Student: The target is a bacterial KTSC domain-containing protein, with the sequence: MHKYSTDGHLAGVSAYKIDGHSITVLFNEGWVYLYDEEKPGLHHVRKMQELAKQGSGLSTYISRYVRENYHRKWRQKSGQTTQYRPL

The starting minibinder is: GPELEESELSPSSLRAFRRFLRTGTPGSKSFLVAAASYVRSRAGASGPAAREMRELLRQIRSAPPREASRALRRLIAIARAS

The predicted pose of the binder on its target:
């Protein structure tokens, strides 16, 4: 059996929310991460916002250039996904 | 409460949080907000305590770093008492 890699299938990102100098990312496994101007920095946040709006490349960018450079992550609450934009 | 979220700080933010607890050295506003959100999410607070913690988080978001740091210490004290 083959696994196909697409931005939506293996990317790991299902939704996002953009707020000024930040982006909140919901991953498929149910974790939510906040990225801001301090972690990983505004240059990264702006690029991530662009990729999120484009609909592809965000997960790859995070895994390569941002990694664990966030302040906090949390589990999404049941029924709270409506505040995020689907990717 | 039954819908409390799990929350984790990154390793570097957890180290900064431990240093804050030990020394009181103010962190950045982004750190203080993240730490407050983390503490609130792990507390089992309800009723008046939960309301006060929400108000303190609001203060932390808007106040200068020294005031935000004092509000975070109060929020931690409430969480420990809950």
């Amino acid at each position: 059996m083959h696994k196909y890699s697409t931005d939506g299938h293996l990317a790991g990102v299902s939704a996002y929310k953009i707020d000024g100098h930040s982006i909140t990312v919901l991953f498929n496994e149910g974790w939510v991460y906040l990225y801001d101007e301090e972690k990983p920095g505004l240059h990264h946040v702006r690029k991530m916002q662009e990729l999120a709006k484009q609909g592809s490349g965000l997960s790859t960018y995070i895994s390569r250039y941002v990694r664990e450079n966030y302040h906090r992550k949390w589990r999404q609450k049941s029924g709270q996904t409506t505040q995020y934009r689907p990717l | 409460g039954p819908e409390l979220e799990e929350s984790e700080l990154s390793p570097s933010s957890l180290r900064a949080f431990r240093r804050f607890l030990r020394t009181g050295t103010p962190g950045s506003k982004s750190f203080l907000v993240a730490a407050a959100s983390y503490v609130r999410s792990r507390a089992g607070a309800s009723g008046p305590a939960a309301r006060e913690m929400r108000e303190l988080l609001r203060q932390i978001r808007s106040a200068p770093p020294r005031e935000a740091s004092r509000a975070l210490r109060r929020l931690i004290a409430i969480a420990r008492a809950s």

Tutor: All structures and binding outcomes discussed here are computed predictions, not measurements.

Student: What do the binder substitutions E6Y and S12Q do in the first step?

Tutor: They are predicted to weaken binding, so the start remains the running best. A loop acid becomes aromatic and a helix 1 serine becomes a longer amide, but neither design docks reliably enough for contacts to explain the result.

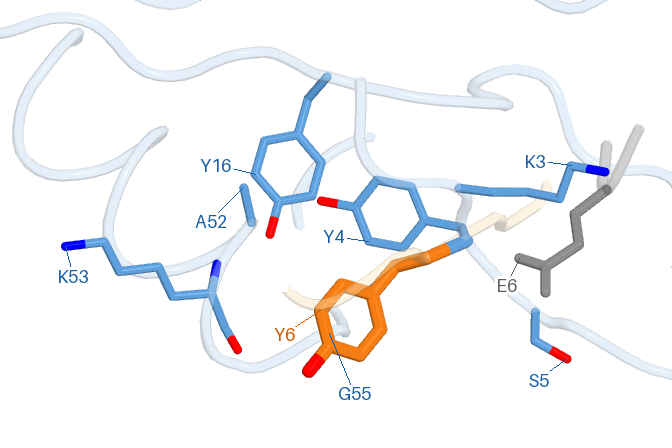
E6Y, with the old binder overlaid on the new pose, shows the old side chain in gray, the new in orange, and target residues including Tyr4, Tyr16 and Lys53 in blue. Dashes in these pictures mark polar contacts in a single prediction; the text follows the consensus of the predictions, so the two can differ.

Student: What about L9T with F31T?

Tutor: Predicted binding is reduced, and the pair is dropped. Small polar threonines replace hydrophobic side chains in the loop and helix 2. With the placement still uncertain, the cause is unclear.

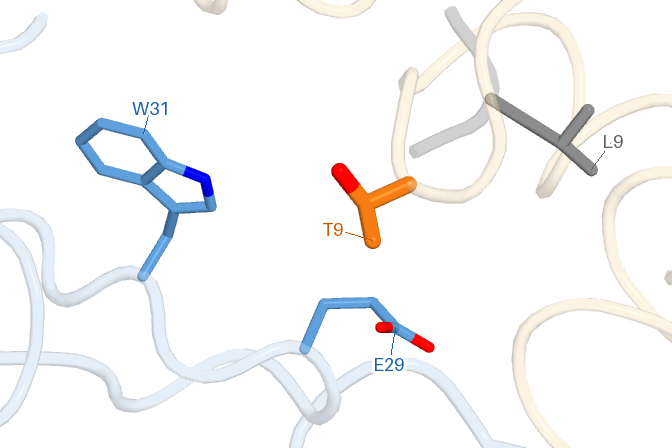
L9T is shown with target Glu29 and Trp31, the old binder overlaid on the new pose.

Student: And L21E, in helix 1?

Tutor: It scores far above the start and becomes the running best. Binder Glu21 makes no consistent contact with the target, so contacts do not explain the gain. Trading a hydrophobic residue for a charge might favor a different fold or docking arrangement.

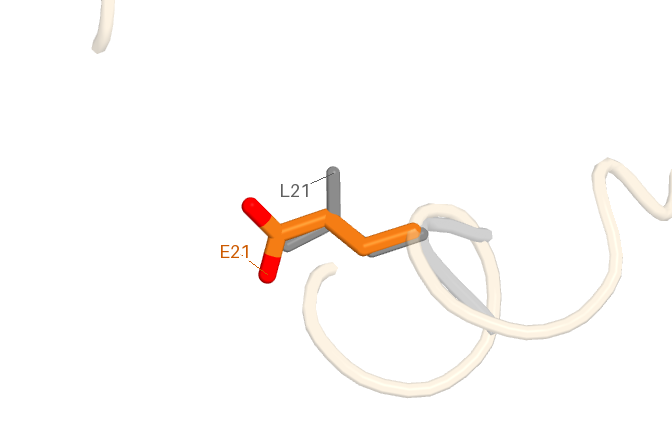
L21E is shown with no target residue near enough to draw.

Student: What happens with S7V?

Tutor: Predicted binding is greatly improved, and S7V is kept. In the binder's loop, Ser7 hydrogen-bonds to target Arg72 and the backbone of target Lys73, whereas Val7 rests against Arg72. Binder Leu4, Glu5 and Ala34 gain contacts with target Trp74, Lys77 and Arg72, respectively. Meanwhile binder Glu6 lets go of target Trp31 and Arg75, and binder Leu9 leaves target Arg72. Valine favors an extended backbone, so it may help the loop settle differently along the target's strand.

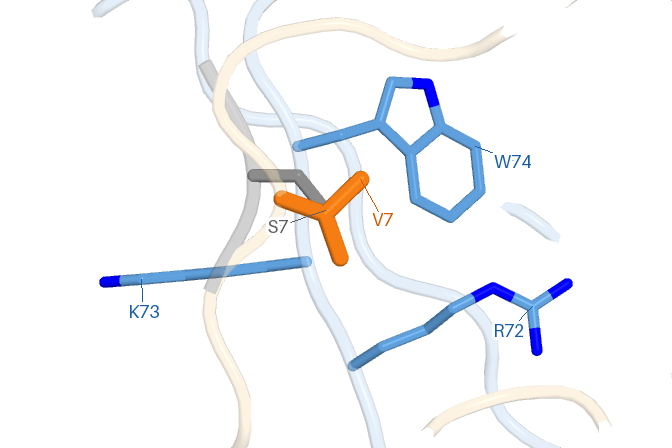
S7V is shown with target Arg72, Lys73 and Trp74.

Student: How do L4E and S13A fare together?

Tutor: They score far below the running best and are discarded. Beforehand, binder Leu4 lies against target Trp74, and binder Ser13 in helix 1 touches and hydrogen-bonds to target His71. Afterward, no dependable docking emerges. Alanine lacks serine's hydroxyl and glutamate is less hydrophobic than leucine, but this step cannot separate their effects.

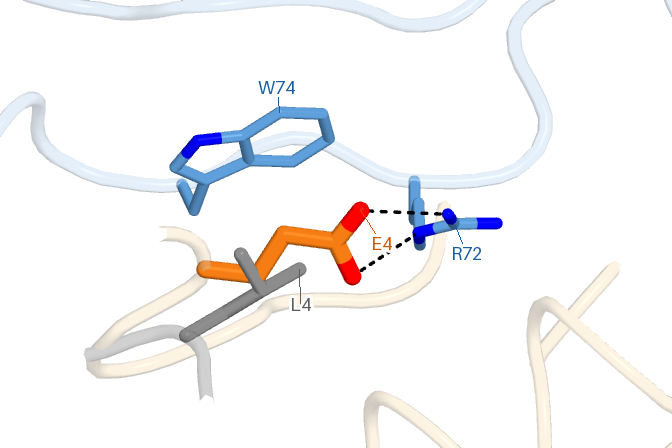
L4E is shown with target Arg72 and Trp74.

Student: And L4E paired with A81S?

Tutor: This pair is predicted to strengthen binding, and both join the running best. Binder Glu4 keeps the contact with target Trp74 and adds a salt bridge to target Arg72. Binder position 81, in helix 4, has no lasting target contact before or after. The salt bridge is thus the likelier cause, though it is not isolated. The comparison also suggests that S13A drives the previous step's loss.

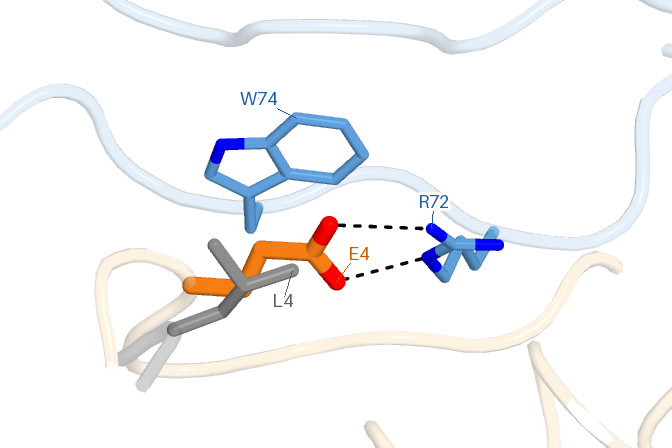
L4E appears beside target Arg72 and Trp74.

Student: What does E3Q do?

Tutor: Predicted binding is about unchanged, so it is not adopted. Binder Glu3 only grazes target Gln80, and the neutral glutamine brushes target Trp74 and Gln80. The negative charge seems to matter little at this fringe of the loop.

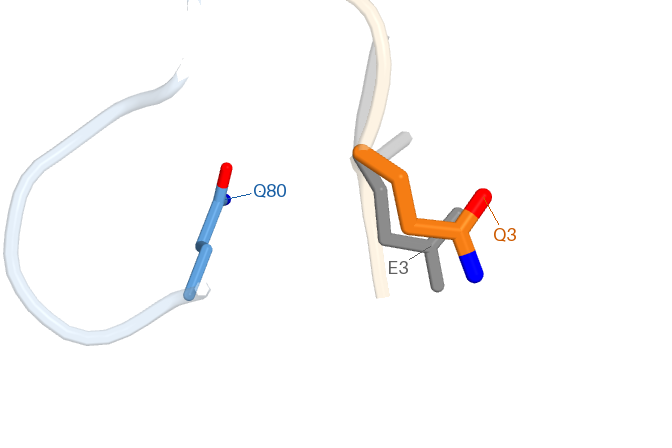
E3Q is shown with target Gln80.

Student: What about E8Y with S37W?

Tutor: Predicted binding is sharply reduced, and neither is kept. Binder Glu8 lies against target Trp31 and Lys73, pairing backbones with the latter, while binder Ser37 in helix 2 just reaches target Arg72. The variant docks differently: its Tyr8 meets target Tyr16, Ile18 and Lys53, and its Trp37 meets target Lys17, Leu26 and Val32. The aromatics may fit the original site poorly or prefer this more hydrophobic patch, and either could be responsible.

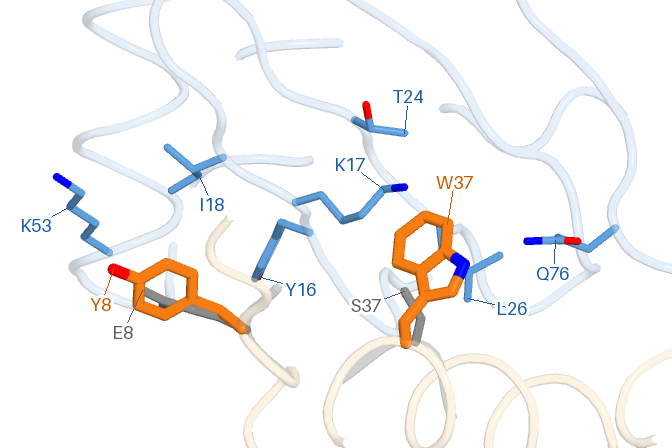
E8Y and S37W are shown with target residues including Tyr16, Lys17, Ile18 and Leu26, the old binder overlaid on the new pose.

Student: How does E4A compare?

Tutor: It scores far below the running best, so Glu4 stays. Alanine holds neither the salt bridge to target Arg72 nor the contact with target Trp74, and binder Glu5 loses its backbone hydrogen bond to target Arg75. Glu4 therefore appears to anchor the neighboring stretch of loop.

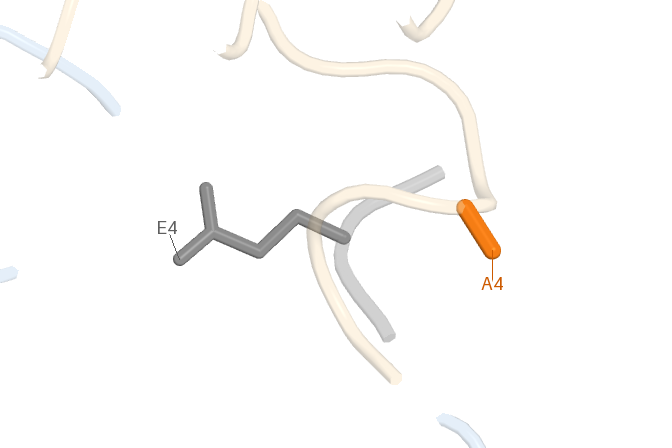
E4A is shown with the old binder overlaid on the new pose and no target residue close enough to draw.

Student: And E3K together with F31H?

Tutor: They are predicted to weaken binding greatly and are set aside. Binder Phe31 in helix 2 sits against target His71, but the variant cannot be placed with confidence. A smaller, more polar ring may pack less well, or a lysine at binder position 3 may be repelled by the target's basic strand. The two explanations cannot be told apart here.

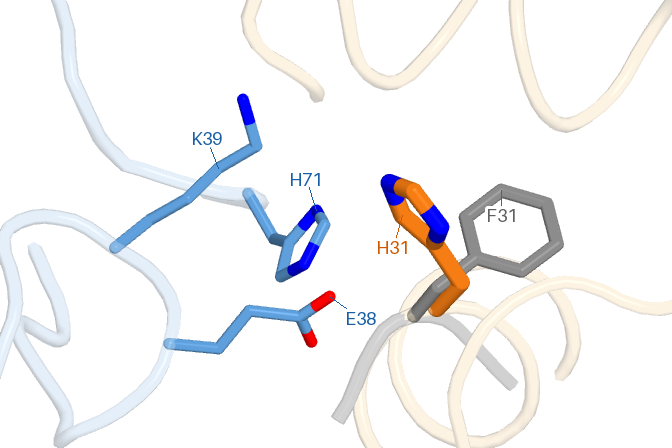
F31H is shown with target Glu38, Lys39 and His71, the variant overlaid on the earlier pose.

Student: What happens with E4M?

Tutor: Predicted binding is much reduced, and Glu4 again stays. Methionine finds no stable partner, and target Arg75 loses both its backbone bond with binder Glu5 and its packing with binder Glu6. Since a long neutral side chain fares poorly, as a short one does, the charge probably matters. Leucine does reach target Trp74 in an earlier design, but cannot form the salt bridge.

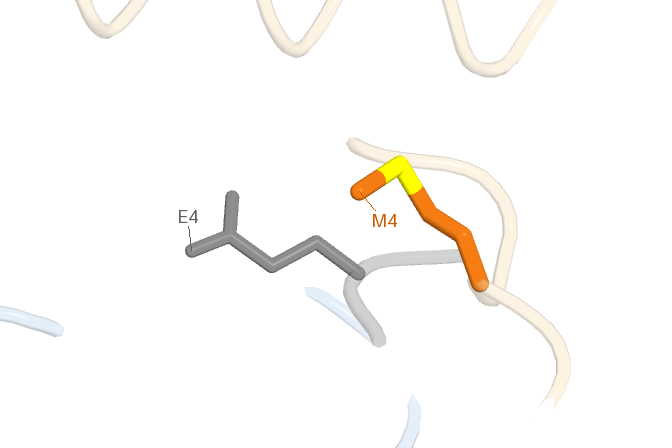
E4M is shown with the old binder overlaid on the new pose and no target residue within drawing range.

Student: What about E6I?

Tutor: It scores about level with the running best and is not carried forward. Either side chain at this loop position leans on target Arg75, which suggests that the contact needs no acid. The salt bridge from binder Glu5 to target Lys77 disappears with no evident net cost.

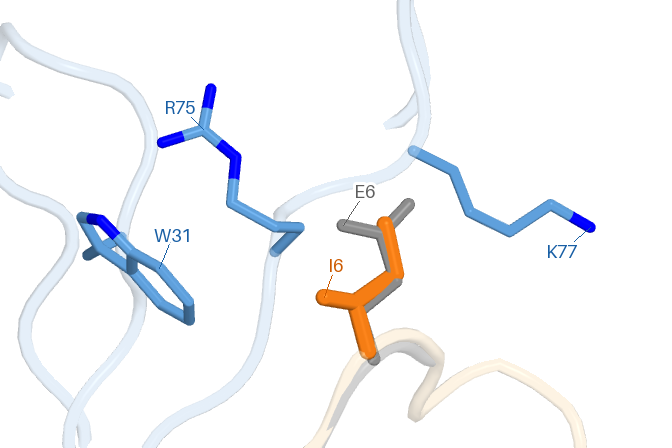
E6I is shown with target Trp31, Arg75 and Lys77.

Student: And S12D?

Tutor: Predicted binding is essentially unchanged, so serine remains. Binder Ser12 in helix 1 hydrogen-bonds to target Lys39, whereas aspartate hardly reaches it. Placing opposite charges near each other does not guarantee a salt bridge.

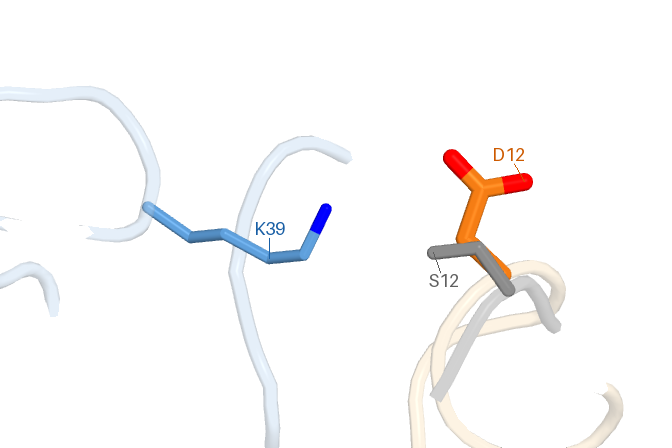
S12D is shown with target Lys39.

Student: What does E5D do?

Tutor: It leaves predicted binding about the same and is not adopted. Like Glu5, binder Asp5 pairs backbones with target Arg75 and both packs and forms a salt bridge with target Lys77. A shorter acid seems sufficient, perhaps because the flexible lysine can adjust.

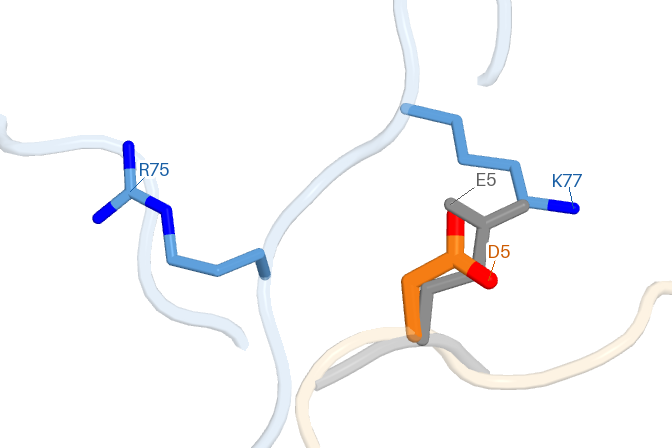
E5D is shown with target Arg75 and Lys77.

Student: How do S10Y and A34F fare?

Tutor: The pair scores far below the running best and is dropped. Binder Ser10, in the loop, nestles against target Tyr70 and hydrogen-bonds to the backbones of target Tyr70 and His71. Binder Ala34, in helix 2, fits against target His71 and Arg72. The variant has no trustworthy placement, plausibly because a large ring crowds one or both of these spots.

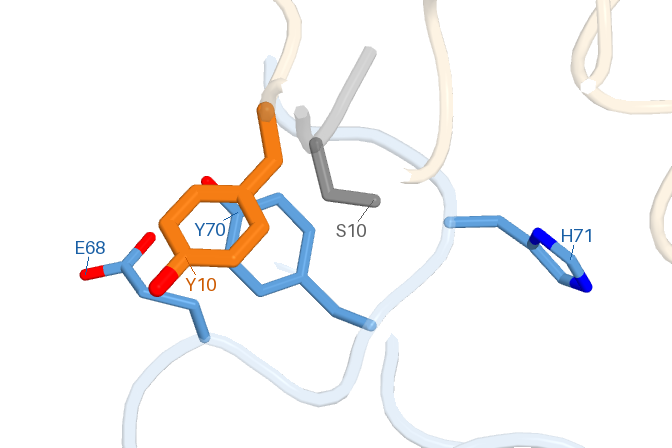
S10Y is shown with target Glu68, Tyr70 and His71, the variant overlaid on the earlier pose.

Student: What about E6T with S30Y?

Tutor: Predicted binding is roughly unchanged, and neither is retained. Binder Thr6 still touches target Arg75. In helix 2, binder Ser30 hydrogen-bonds to target Asp36 and Glu38, while Tyr30 lies across target Asp36, Glu37 and Glu38 and bonds to Glu37. Binder Phe31 loses its contact with target His71, so gains and losses may cancel.

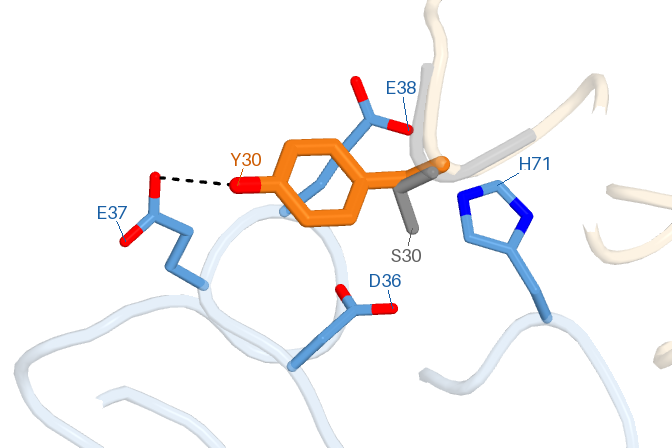
S30Y is shown with target Asp36, Glu37, Glu38 and His71.

Student: And V7I?

Tutor: It is predicted to weaken binding greatly, so valine stays. Binder Ile7 reaches target Trp74 as well as Arg72, and binder Ser37 gains a hydrogen bond to that arginine. However, binder Glu4 loses both of those partners, and binder Glu5 loses its backbone bond to target Arg75. The extra carbon apparently displaces the Glu4 anchor.

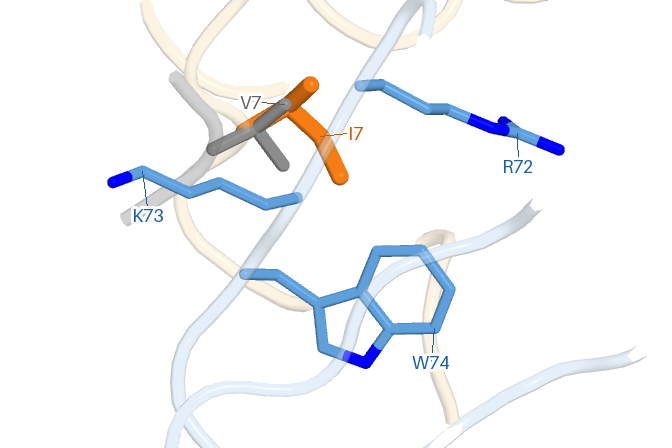
V7I is shown with target Arg72, Lys73 and Trp74.

Student: Which design is best overall?

Tutor: The one carrying L4E, S7V, L21E and A81S, which scores far above the start and has a confidently predicted interface: GPEEEEVELSPSSLRAFRRFERTGTPGSKSFLVAAASYVRSRAGASGPAAREMRELLRQIRSAPPREASRALRRLIAIARSS

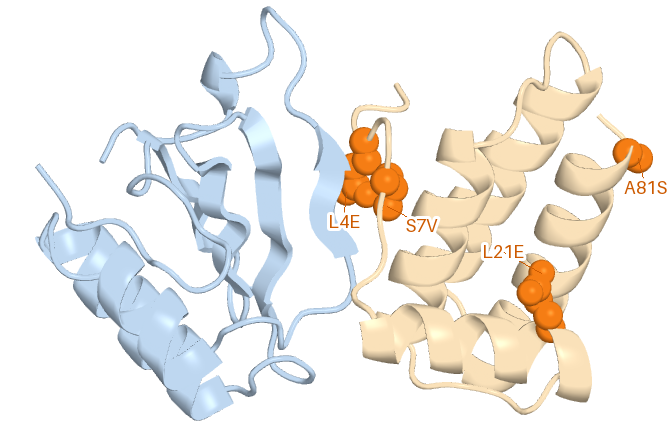
The whole final complex is shown with the target in pale blue, the binder in pale orange, and side chains that differ from the start as orange spheres.

Student: What does this target want from a binder?

Tutor: The predictions favor a binder loop running along the target's basic strand, with binder Glu5, Glu8 and Ser10 pairing backbones with target Arg75, Lys73 and the adjoining His71. They favor glutamate at binder position 4, engaging target Arg72 and Trp74, and valine at position 7, which seems to pack without crowding it.

Around target Tyr70 and His71, they favor keeping the binder's small Ser10, Ser13 and Ala34, and perhaps its aromatic Phe31, although that evidence comes from paired substitutions. Binder Ser28 and Ser30 offer hydroxyls to the target's acidic patch around Glu38. Away from the interface, glutamate is strongly preferred to leucine at binder position 21.

There is latitude in the binder for glutamine at 3, aspartate at 5 or 12, isoleucine at 6, and threonine at 6 together with tyrosine at 30. The predictions disfavor alanine or methionine at 4, isoleucine at 7, and bulky aromatic pairs at 8 and 37 or at 10 and 34.